# Side-chain substitutions in a minibinder against a putative Mip protein

The target is a putative Mip protein from Actinomycetes, or possibly one domain of it.

Target sequence: MSAVAERISIAMEMVQGCERCLQSHIDAARGLRIGEDEIELARHGTSSGPRYAAMIAYGLQVYREPTIISDEQIEALRSHGFSDREIADVDGLVAPNVLTGGFNLVAGLQSDPGHVA

Starting design, an 85-residue minibinder: MSRREEVLLLFVILDMDIEDAPRLYERLSNIIFKKLAKLNPSPELPKIKRDVKRKFERKVAKYRRETRAELRRELRKAEAAEAAQ

The predicted pose of the binder on its target:
Amino acid sequence: MSAVAERISIAMEMVQGCERCLQSHIDAARGLRIGEDEIELARHGTSSGPRYAAMIAYGLQVYREPTIISDEQIEALRSHGFSDREIADVDGLVAPNVLTGGFNLVAGLQSDPGHVA
Amino acid sequence: MSRREEVLLLFVILDMDIEDAPRLYERLSNIIFKKLAKLNPSPELPKIKRDVKRKFERKVAKYRRETRAELRRELRKAEAAEAAQ
């Protein structure tokens, strides 16, 4: 769950545009020893494996349009071996990320706001 | 608006966002859990729902503490800059 969670987070931050948040999740992914090729795929919302690619796509759908999540999408996640707990954990991952990224952008906290004077 | 006034406003905006977060999360949670229950009824679902909600609350609380600490540092910097004028 932690490895796919960081990949989902990377994908969401690319859409949201919070550079500080994105870098933090890339650093966390490196700490989990996720390879640079997979980090790059996560930036594009996917993975080399179909199991992780499906969950990343689900996370992005929860982020963008949760009301149109289909029964087929949930069944596909189950067919990849994700439990109901793992599916629900994505909701708990995505919701705080929307809040934190949005405020960081408004507040100017996303990256070092400093500039060479 | 001075930088000090901007930072004070950011405290207010943060508090408003945090106050709304539980309600908005509950709506998302209800959508997903209704669908999970439809596709595979399970006595585990109420516990899973409570556990994930608690994780959400902990993340929001941590974010609030850390972000308020950052805003306090920004406020001190702005106040020092005004005092030096």

All structures and binding effects described here come from a computer model's assessment of the interface, and none has been measured.

The starting design lays two helices against a mostly helical surface. At one end, binder residues Leu10, Ile13 and Leu14 of the first helix and Thr67 of the second gather around the target's Phe103. Nearby, the binder's Asp17 rests on target Leu99, its Tyr63 meets target Thr100 and Asn104, and its Glu70 pairs with target Arg20. In the middle, binder Tyr25 and Phe56 cover target Ala95, while binder Ile32 lies against target Asp91. The far end is more charged, with binder Lys35 and Lys38 pairing with target Asp71, and binder Asp51 and Lys55 with target Arg85 and Asp89, respectively.

Each mutant carries one substitution in the binder and is compared with the baseline, the best design up to that point.

Mutant 1. D17M, in the first helix, is predicted to boost binding. Aspartate holds a negative charge against the target's hydrophobic Leu99. Methionine keeps that contact and reaches target Phe103, which the binder's Leu71 now touches too. Burying a carboxylate without a partner is costly, so a flexible, nonpolar side chain probably suits this patch better. D17M becomes part of the baseline.

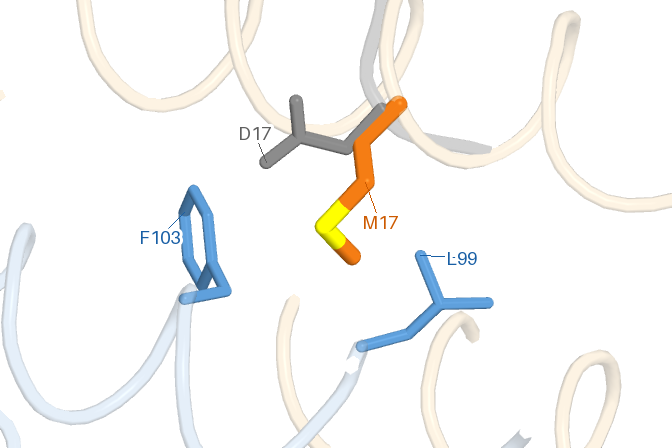
D17M with target Leu99 and Phe103, showing the old side chain in gray, the new one in orange and the target's residues in blue. Dashes in these pictures mark polar contacts in a single prediction; the text goes by what most predictions agree on, which may be fewer bonds.

Mutant 2. F56W, in the second helix, gives a poorer predicted binder. In the baseline, phenylalanine lies across target Ala95, Pro96 and Leu99, whereas tryptophan meets only Ala95 and Pro96. The larger ring finds no new partner and may be harder to seat so close to the target helix. The binder keeps Phe56.

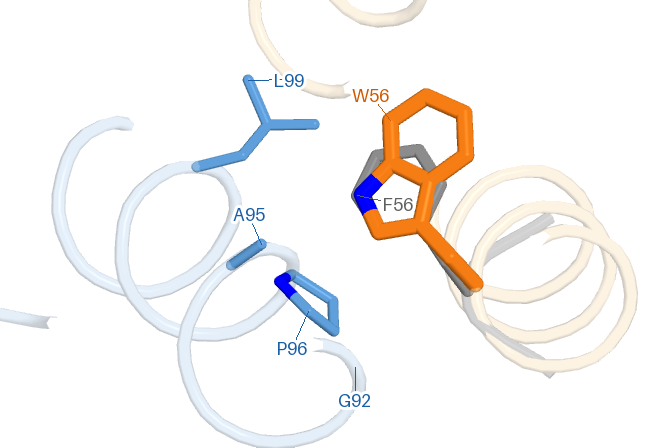
F56W beside target Gly92, Ala95, Pro96 and Leu99.

Mutant 3. With L10W, early in the first helix, predicted affinity is lower. Tryptophan retains leucine's contacts with target Phe103 and Ala107 and adds Val106. On the binder's other helix, however, Glu70 loses its salt bridge to target Arg20 and bonds to the backbone of target Gln110, while binder Leu71 moves from target Phe103 to Leu109. The bulk seems to disturb its neighbors, and Leu10 stays.

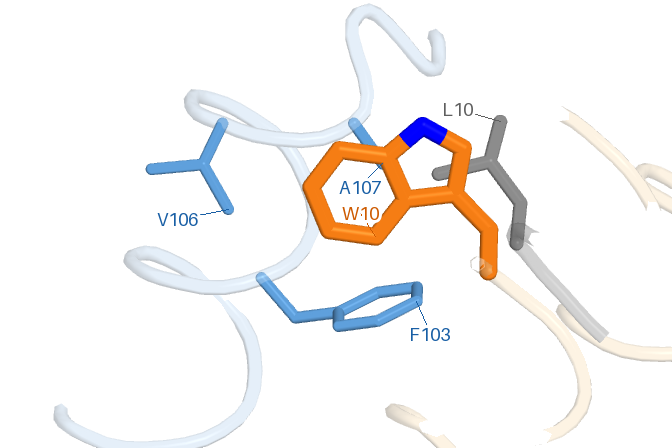
L10W with the target's Phe103, Val106 and Ala107.

Mutant 4. Y63F, in the second helix, leaves predicted binding about the same. Removing the hydroxyl removes hydrogen bonds to target Asn104 and the backbone of target Thr100. The ring still rests on the target's Thr100 and Phe103 and now meets Leu99. This suggests that the ring matters more than the hydrogen bonds, which must compete with water. The baseline retains Tyr63.

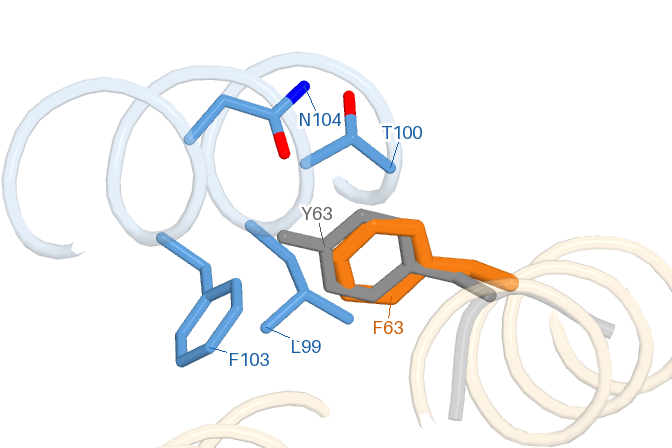
Y63F among target Leu99, Thr100, Phe103 and Asn104.

Mutant 5. T67R, one turn further along, is predicted to destabilize the complex. The compact threonine sits against target Phe103. Arginine gives up that contact and brings its positive charge near target Arg20, and binder Leu71 also leaves Phe103. Repulsion and thinner coverage of the ring probably both contribute, and the substitution is dropped.

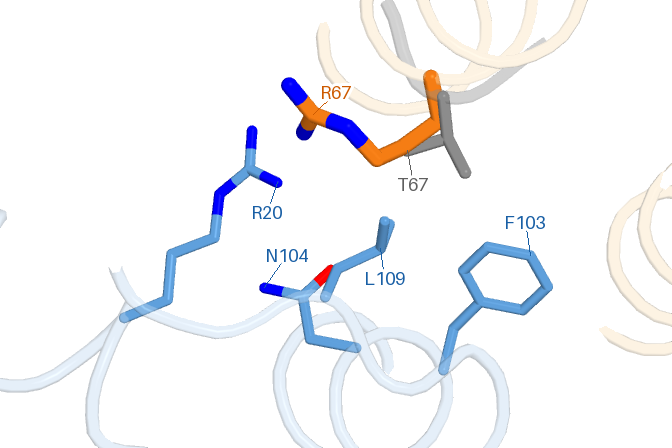
T67R with target Arg20, Phe103, Asn104 and Leu109.

Mutant 6. Predicted affinity is essentially unchanged by K35R, in the first helix. Like lysine, arginine lies along Ile69 in a target loop, donates a hydrogen bond to its backbone and forms a salt bridge with target Asp71. An added contact with target Ser70 brings no evident benefit. The two long, positive side chains appear interchangeable, and Lys35 remains.

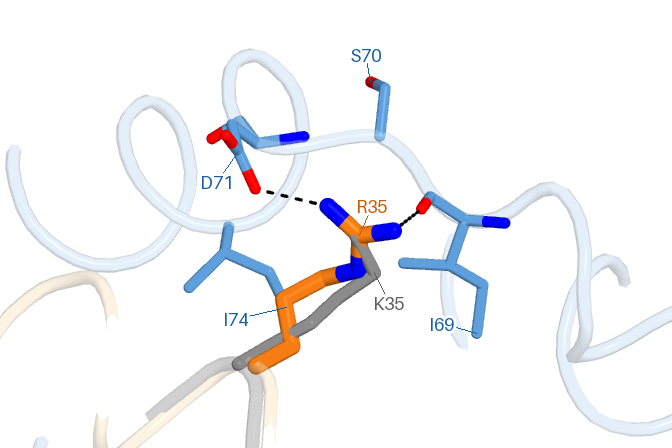
K35R next to target Ile69, Ser70, Asp71 and Ile74.

Mutant 7. K35W, at the same position, is predicted to diminish binding. Tryptophan touches target Ile69 and Asp71 but makes neither the hydrogen bond nor the salt bridge. Elsewhere, binder Lys55 comes close to the similarly charged target Arg85. A large, rigid ring may simply fit poorly at this partly polar site. The baseline is unchanged.

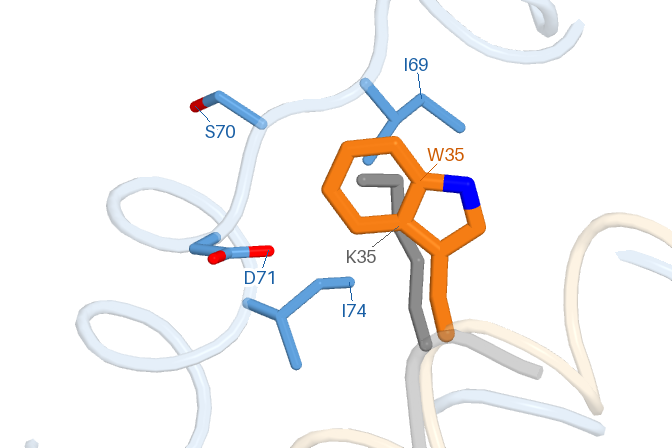
K35W with the target's Ile69, Ser70, Asp71 and Ile74.

Mutant 8. I32T, in the first helix, makes a better predicted binder. Isoleucine offers only hydrocarbon to target Asp91, while the similarly branched threonine stays in contact and adds a hydrogen bond. Giving that carboxylate a polar partner is a plausible source of the gain. Packing also shifts, as binder Ile18 and Ala21 reach target Leu99 and binder Phe56 leaves it. The baseline now carries D17M and I32T.

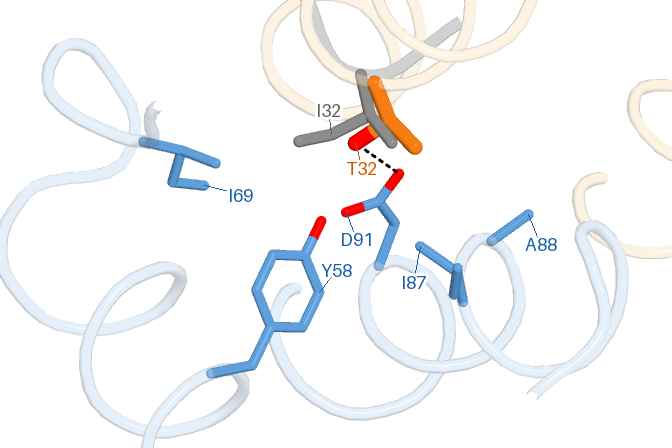
I32T among target Tyr58, Ile69, Ile87, Ala88 and Asp91.

Mutant 9. L14M, in the first helix, lowers predicted affinity. Both side chains touch target Phe103, so the local contacts do not explain the difference. Across the binder, though, Tyr63 loses its contact with that ring and its hydrogen bond to the backbone of target Thr100. Branched leucine may brace this cluster better than flexible methionine, and it is retained.

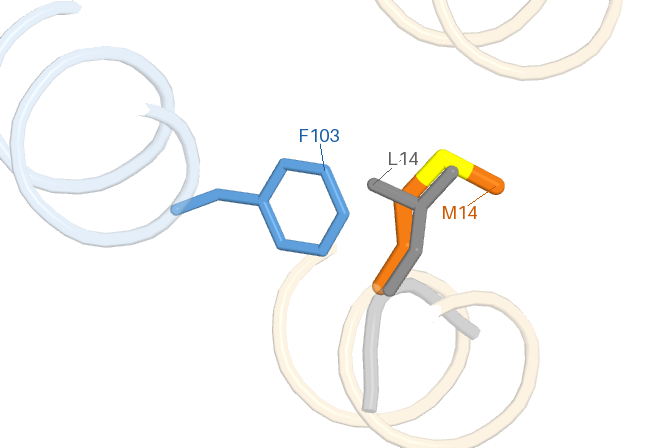
L14M beside target Phe103.

Mutant 10. E70N, in the second helix, is predicted to diminish binding. Glutamate forms a salt bridge with target Arg20 and leans on target Leu109. The shorter, neutral asparagine finds no lasting partner, and binder Tyr63 and Leu71 both lose touch with target Phe103. Charge and reach both seem useful here, although this mutant cannot separate them. Glu70 stays.

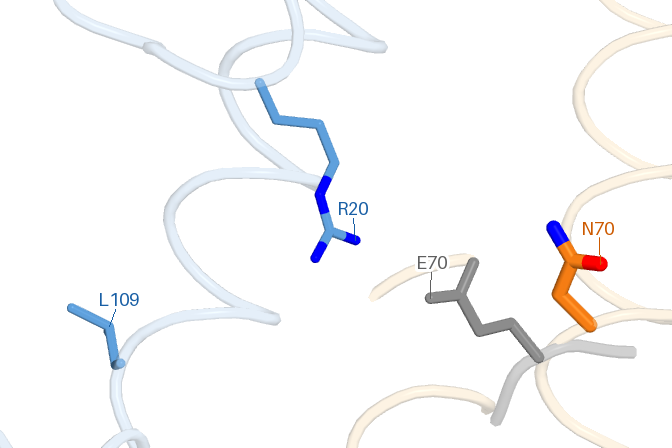
E70N with target Arg20 and Leu109.

Mutant 11. K35N has little effect on predicted binding. Asparagine only grazes target Ile69 and Ile74, without lysine's hydrogen bond or its salt bridge to target Asp71. Those interactions therefore look dispensable, perhaps because binder Lys38 also pairs with Asp71 and now settles against it. The baseline keeps its lysine.

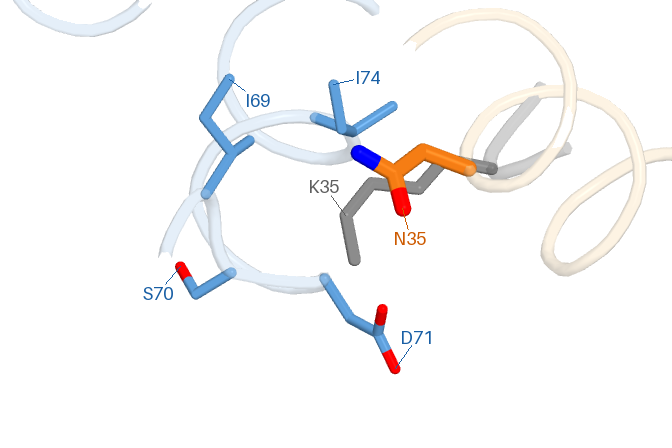
K35N near target Ile69, Ser70, Asp71 and Ile74.

Mutant 12. K35G yields a poorer predicted binder. Glycine scarcely reaches target Asp71 and Ile74, but since asparagine gives up similar contacts harmlessly, the cause probably lies elsewhere. Glycine tends to loosen helices, and along this one binder Met17, Ile18 and Leu24 lose contact with target Gly102, Leu99 and Ala95, respectively. The substitution is not kept.

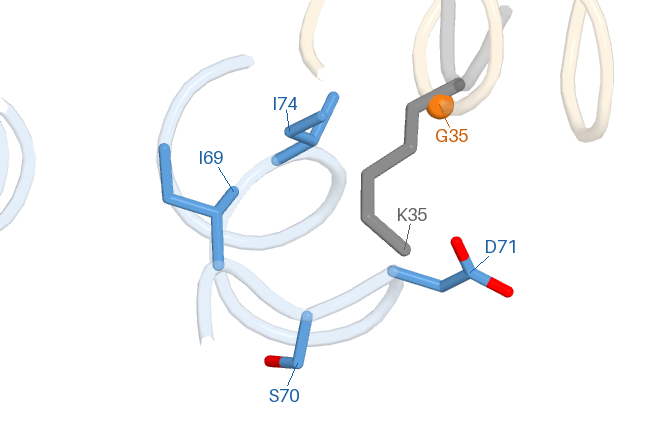
K35G alongside target Ile69, Ser70, Asp71 and Ile74.

Mutant 13. L36K, in the first helix, is predicted to destabilize the complex greatly. Leucine nestles against target Asp84 and Ile87. Lysine keeps Ile87 and makes new contacts, including a hydrogen bond to target Tyr58 and a salt bridge with target Asp91. These apparently fail to repay the cost of drawing a charge out of water, and packing is also lost earlier in the binder helix. Leu36 remains.

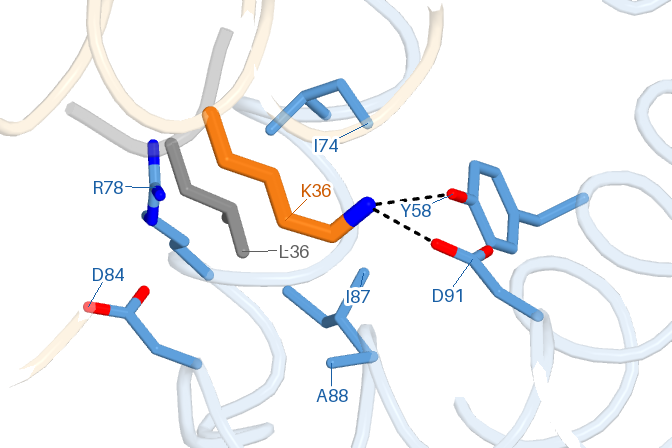
L36K among target Tyr58, Ile74, Arg78, Asp84, Ile87, Ala88 and Asp91.

Mutant 14. Predicted affinity is lower with L10I. Isoleucine touches the same target residues as leucine, Phe103 and Ala107, so those contacts offer no explanation. Its branch near the backbone may alter how the helices sit, since binder Lys59 and Tyr63 lose hydrogen bonds to the target backbone at Gly92 and Thr100. Leucine again stays in place.

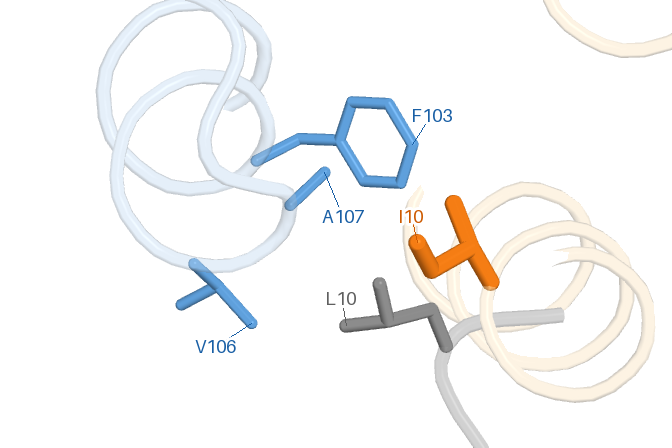
L10I beside target Phe103, Val106 and Ala107.

Mutant 15. F33M, in the first helix, is predicted to stabilize the complex. Phenylalanine presses on target Ala88, which methionine only brushes. Binder Lys35 gains a contact with target Ser70, while binder Lys59 loses its hydrogen bond to target Gly92. These changes do not clearly account for the gain, though a slimmer side chain might relieve crowding. F33M joins D17M and I32T in the baseline.

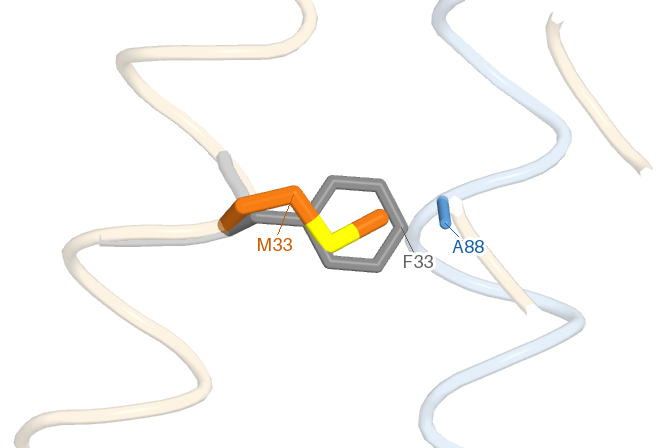
F33M next to target Ala88.

Mutant 16. L36P produces a far poorer predicted binder. The backbone hydrogen bond to target Arg78 survives, but leucine's packing against target Asp84 and Ile87 disappears. Proline also lacks the amide hydrogen that a regular helix needs, and rearranged contacts along the first helix are consistent with a distortion. The baseline holds.

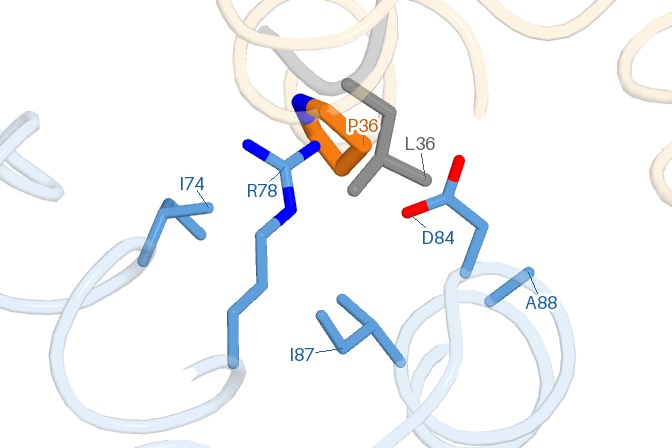
L36P with target Ile74, Arg78, Asp84, Ile87 and Ala88.

Mutant 17. Y63L is predicted to diminish binding sharply. Leucine still touches target Leu99 and Thr100 but loses target Phe103 and Asn104, along with tyrosine's hydrogen bonds. Phenylalanine lacks those bonds too, yet is tolerated in an earlier baseline. The comparison points to the aromatic ring, and its reach to Phe103, as the important feature. Tyr63 is retained.

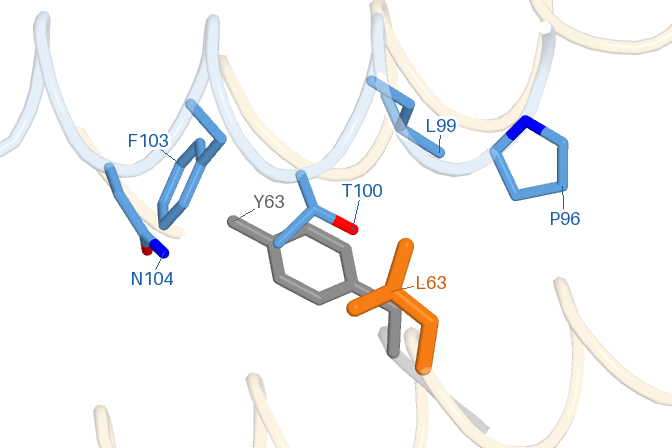
Y63L among target Pro96, Leu99, Thr100, Phe103 and Asn104.

Mutant 18. With K38H, late in the first helix, predicted affinity stays about level. Lysine lies against target Asp71 and forms a salt bridge, whereas histidine makes only glancing contact. An ion pair near the edge of an interface often contributes little, and binder Lys35 is still available to the same aspartate. The substitution is not carried forward.

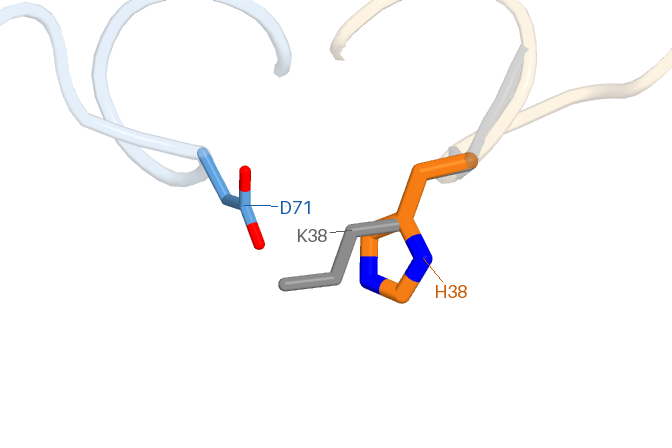
K38H beside target Asp71.

Mutant 19. L28W, in the first helix, is predicted to destabilize the complex. Leucine fits among target Val62, Pro66, Asp91, Val94 and Ala95. Tryptophan keeps Pro66 and Ala95 and reaches target Val98 but loses the rest, while binder Leu24 comes away from Ala95 and Val98. The ring is probably too large for the recess that leucine fills, and Leu28 stays.

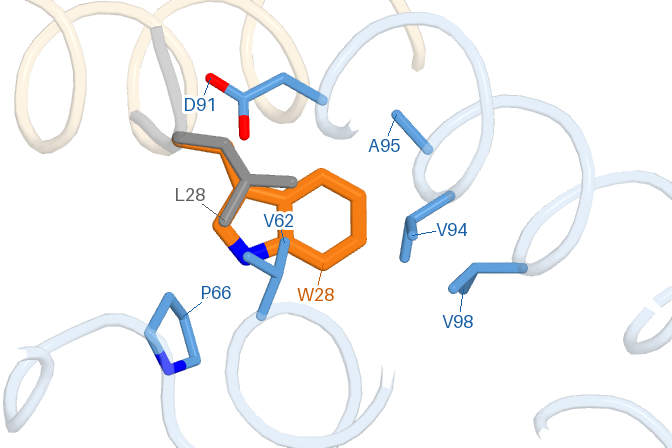
L28W with target Val62, Pro66, Asp91, Val94, Ala95 and Val98.

The best design of the series is mutant 15, which combines D17M, I32T and F33M. It is a far better predicted binder than the starting design, and its interface is modelled with confidence.

Final sequence: MSRREEVLLLFVILDMMIEDAPRLYERLSNITMKKLAKLNPSPELPKIKRDVKRKFERKVAKYRRETRAELRRELRKAEAAEAAQ

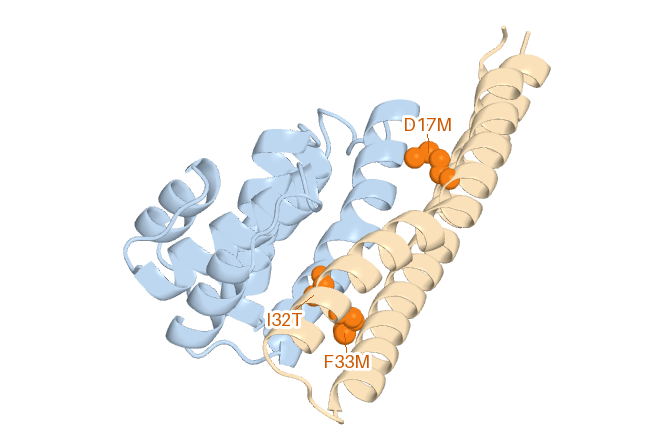
The whole final complex, with the target in pale blue, the binder in pale orange and the side chains changed by D17M, I32T and F33M as orange spheres.

Against this target, the predictions favor close nonpolar coverage of its Leu99 and Phe103. On the binder, that means methionine over aspartate at position 17, leucines at 10 and 14, and an aromatic ring at 63, where the hydroxyl appears optional. Beside this patch, the target's Arg20 is better matched by keeping binder Glu70 and a compact, uncharged residue at 67.

Further along the interface, the favored binder has leucines at 28 and 36, phenylalanine at 56, methionine over phenylalanine at 33, and a threonine at 32 that can hydrogen bond to target Asp91. The salt bridges to target Asp71 seem individually expendable, since binder position 35 accepts arginine or asparagine and position 38 accepts histidine.

The predictions disfavor tryptophan at binder positions 10, 28, 35 and 56, glycine at 35 and arginine at 67, and even conservative swaps at 10 and 14 carry a cost. Above all, they argue against putting lysine or proline in place of the binder's Leu36, or taking the aromatic ring away from position 63.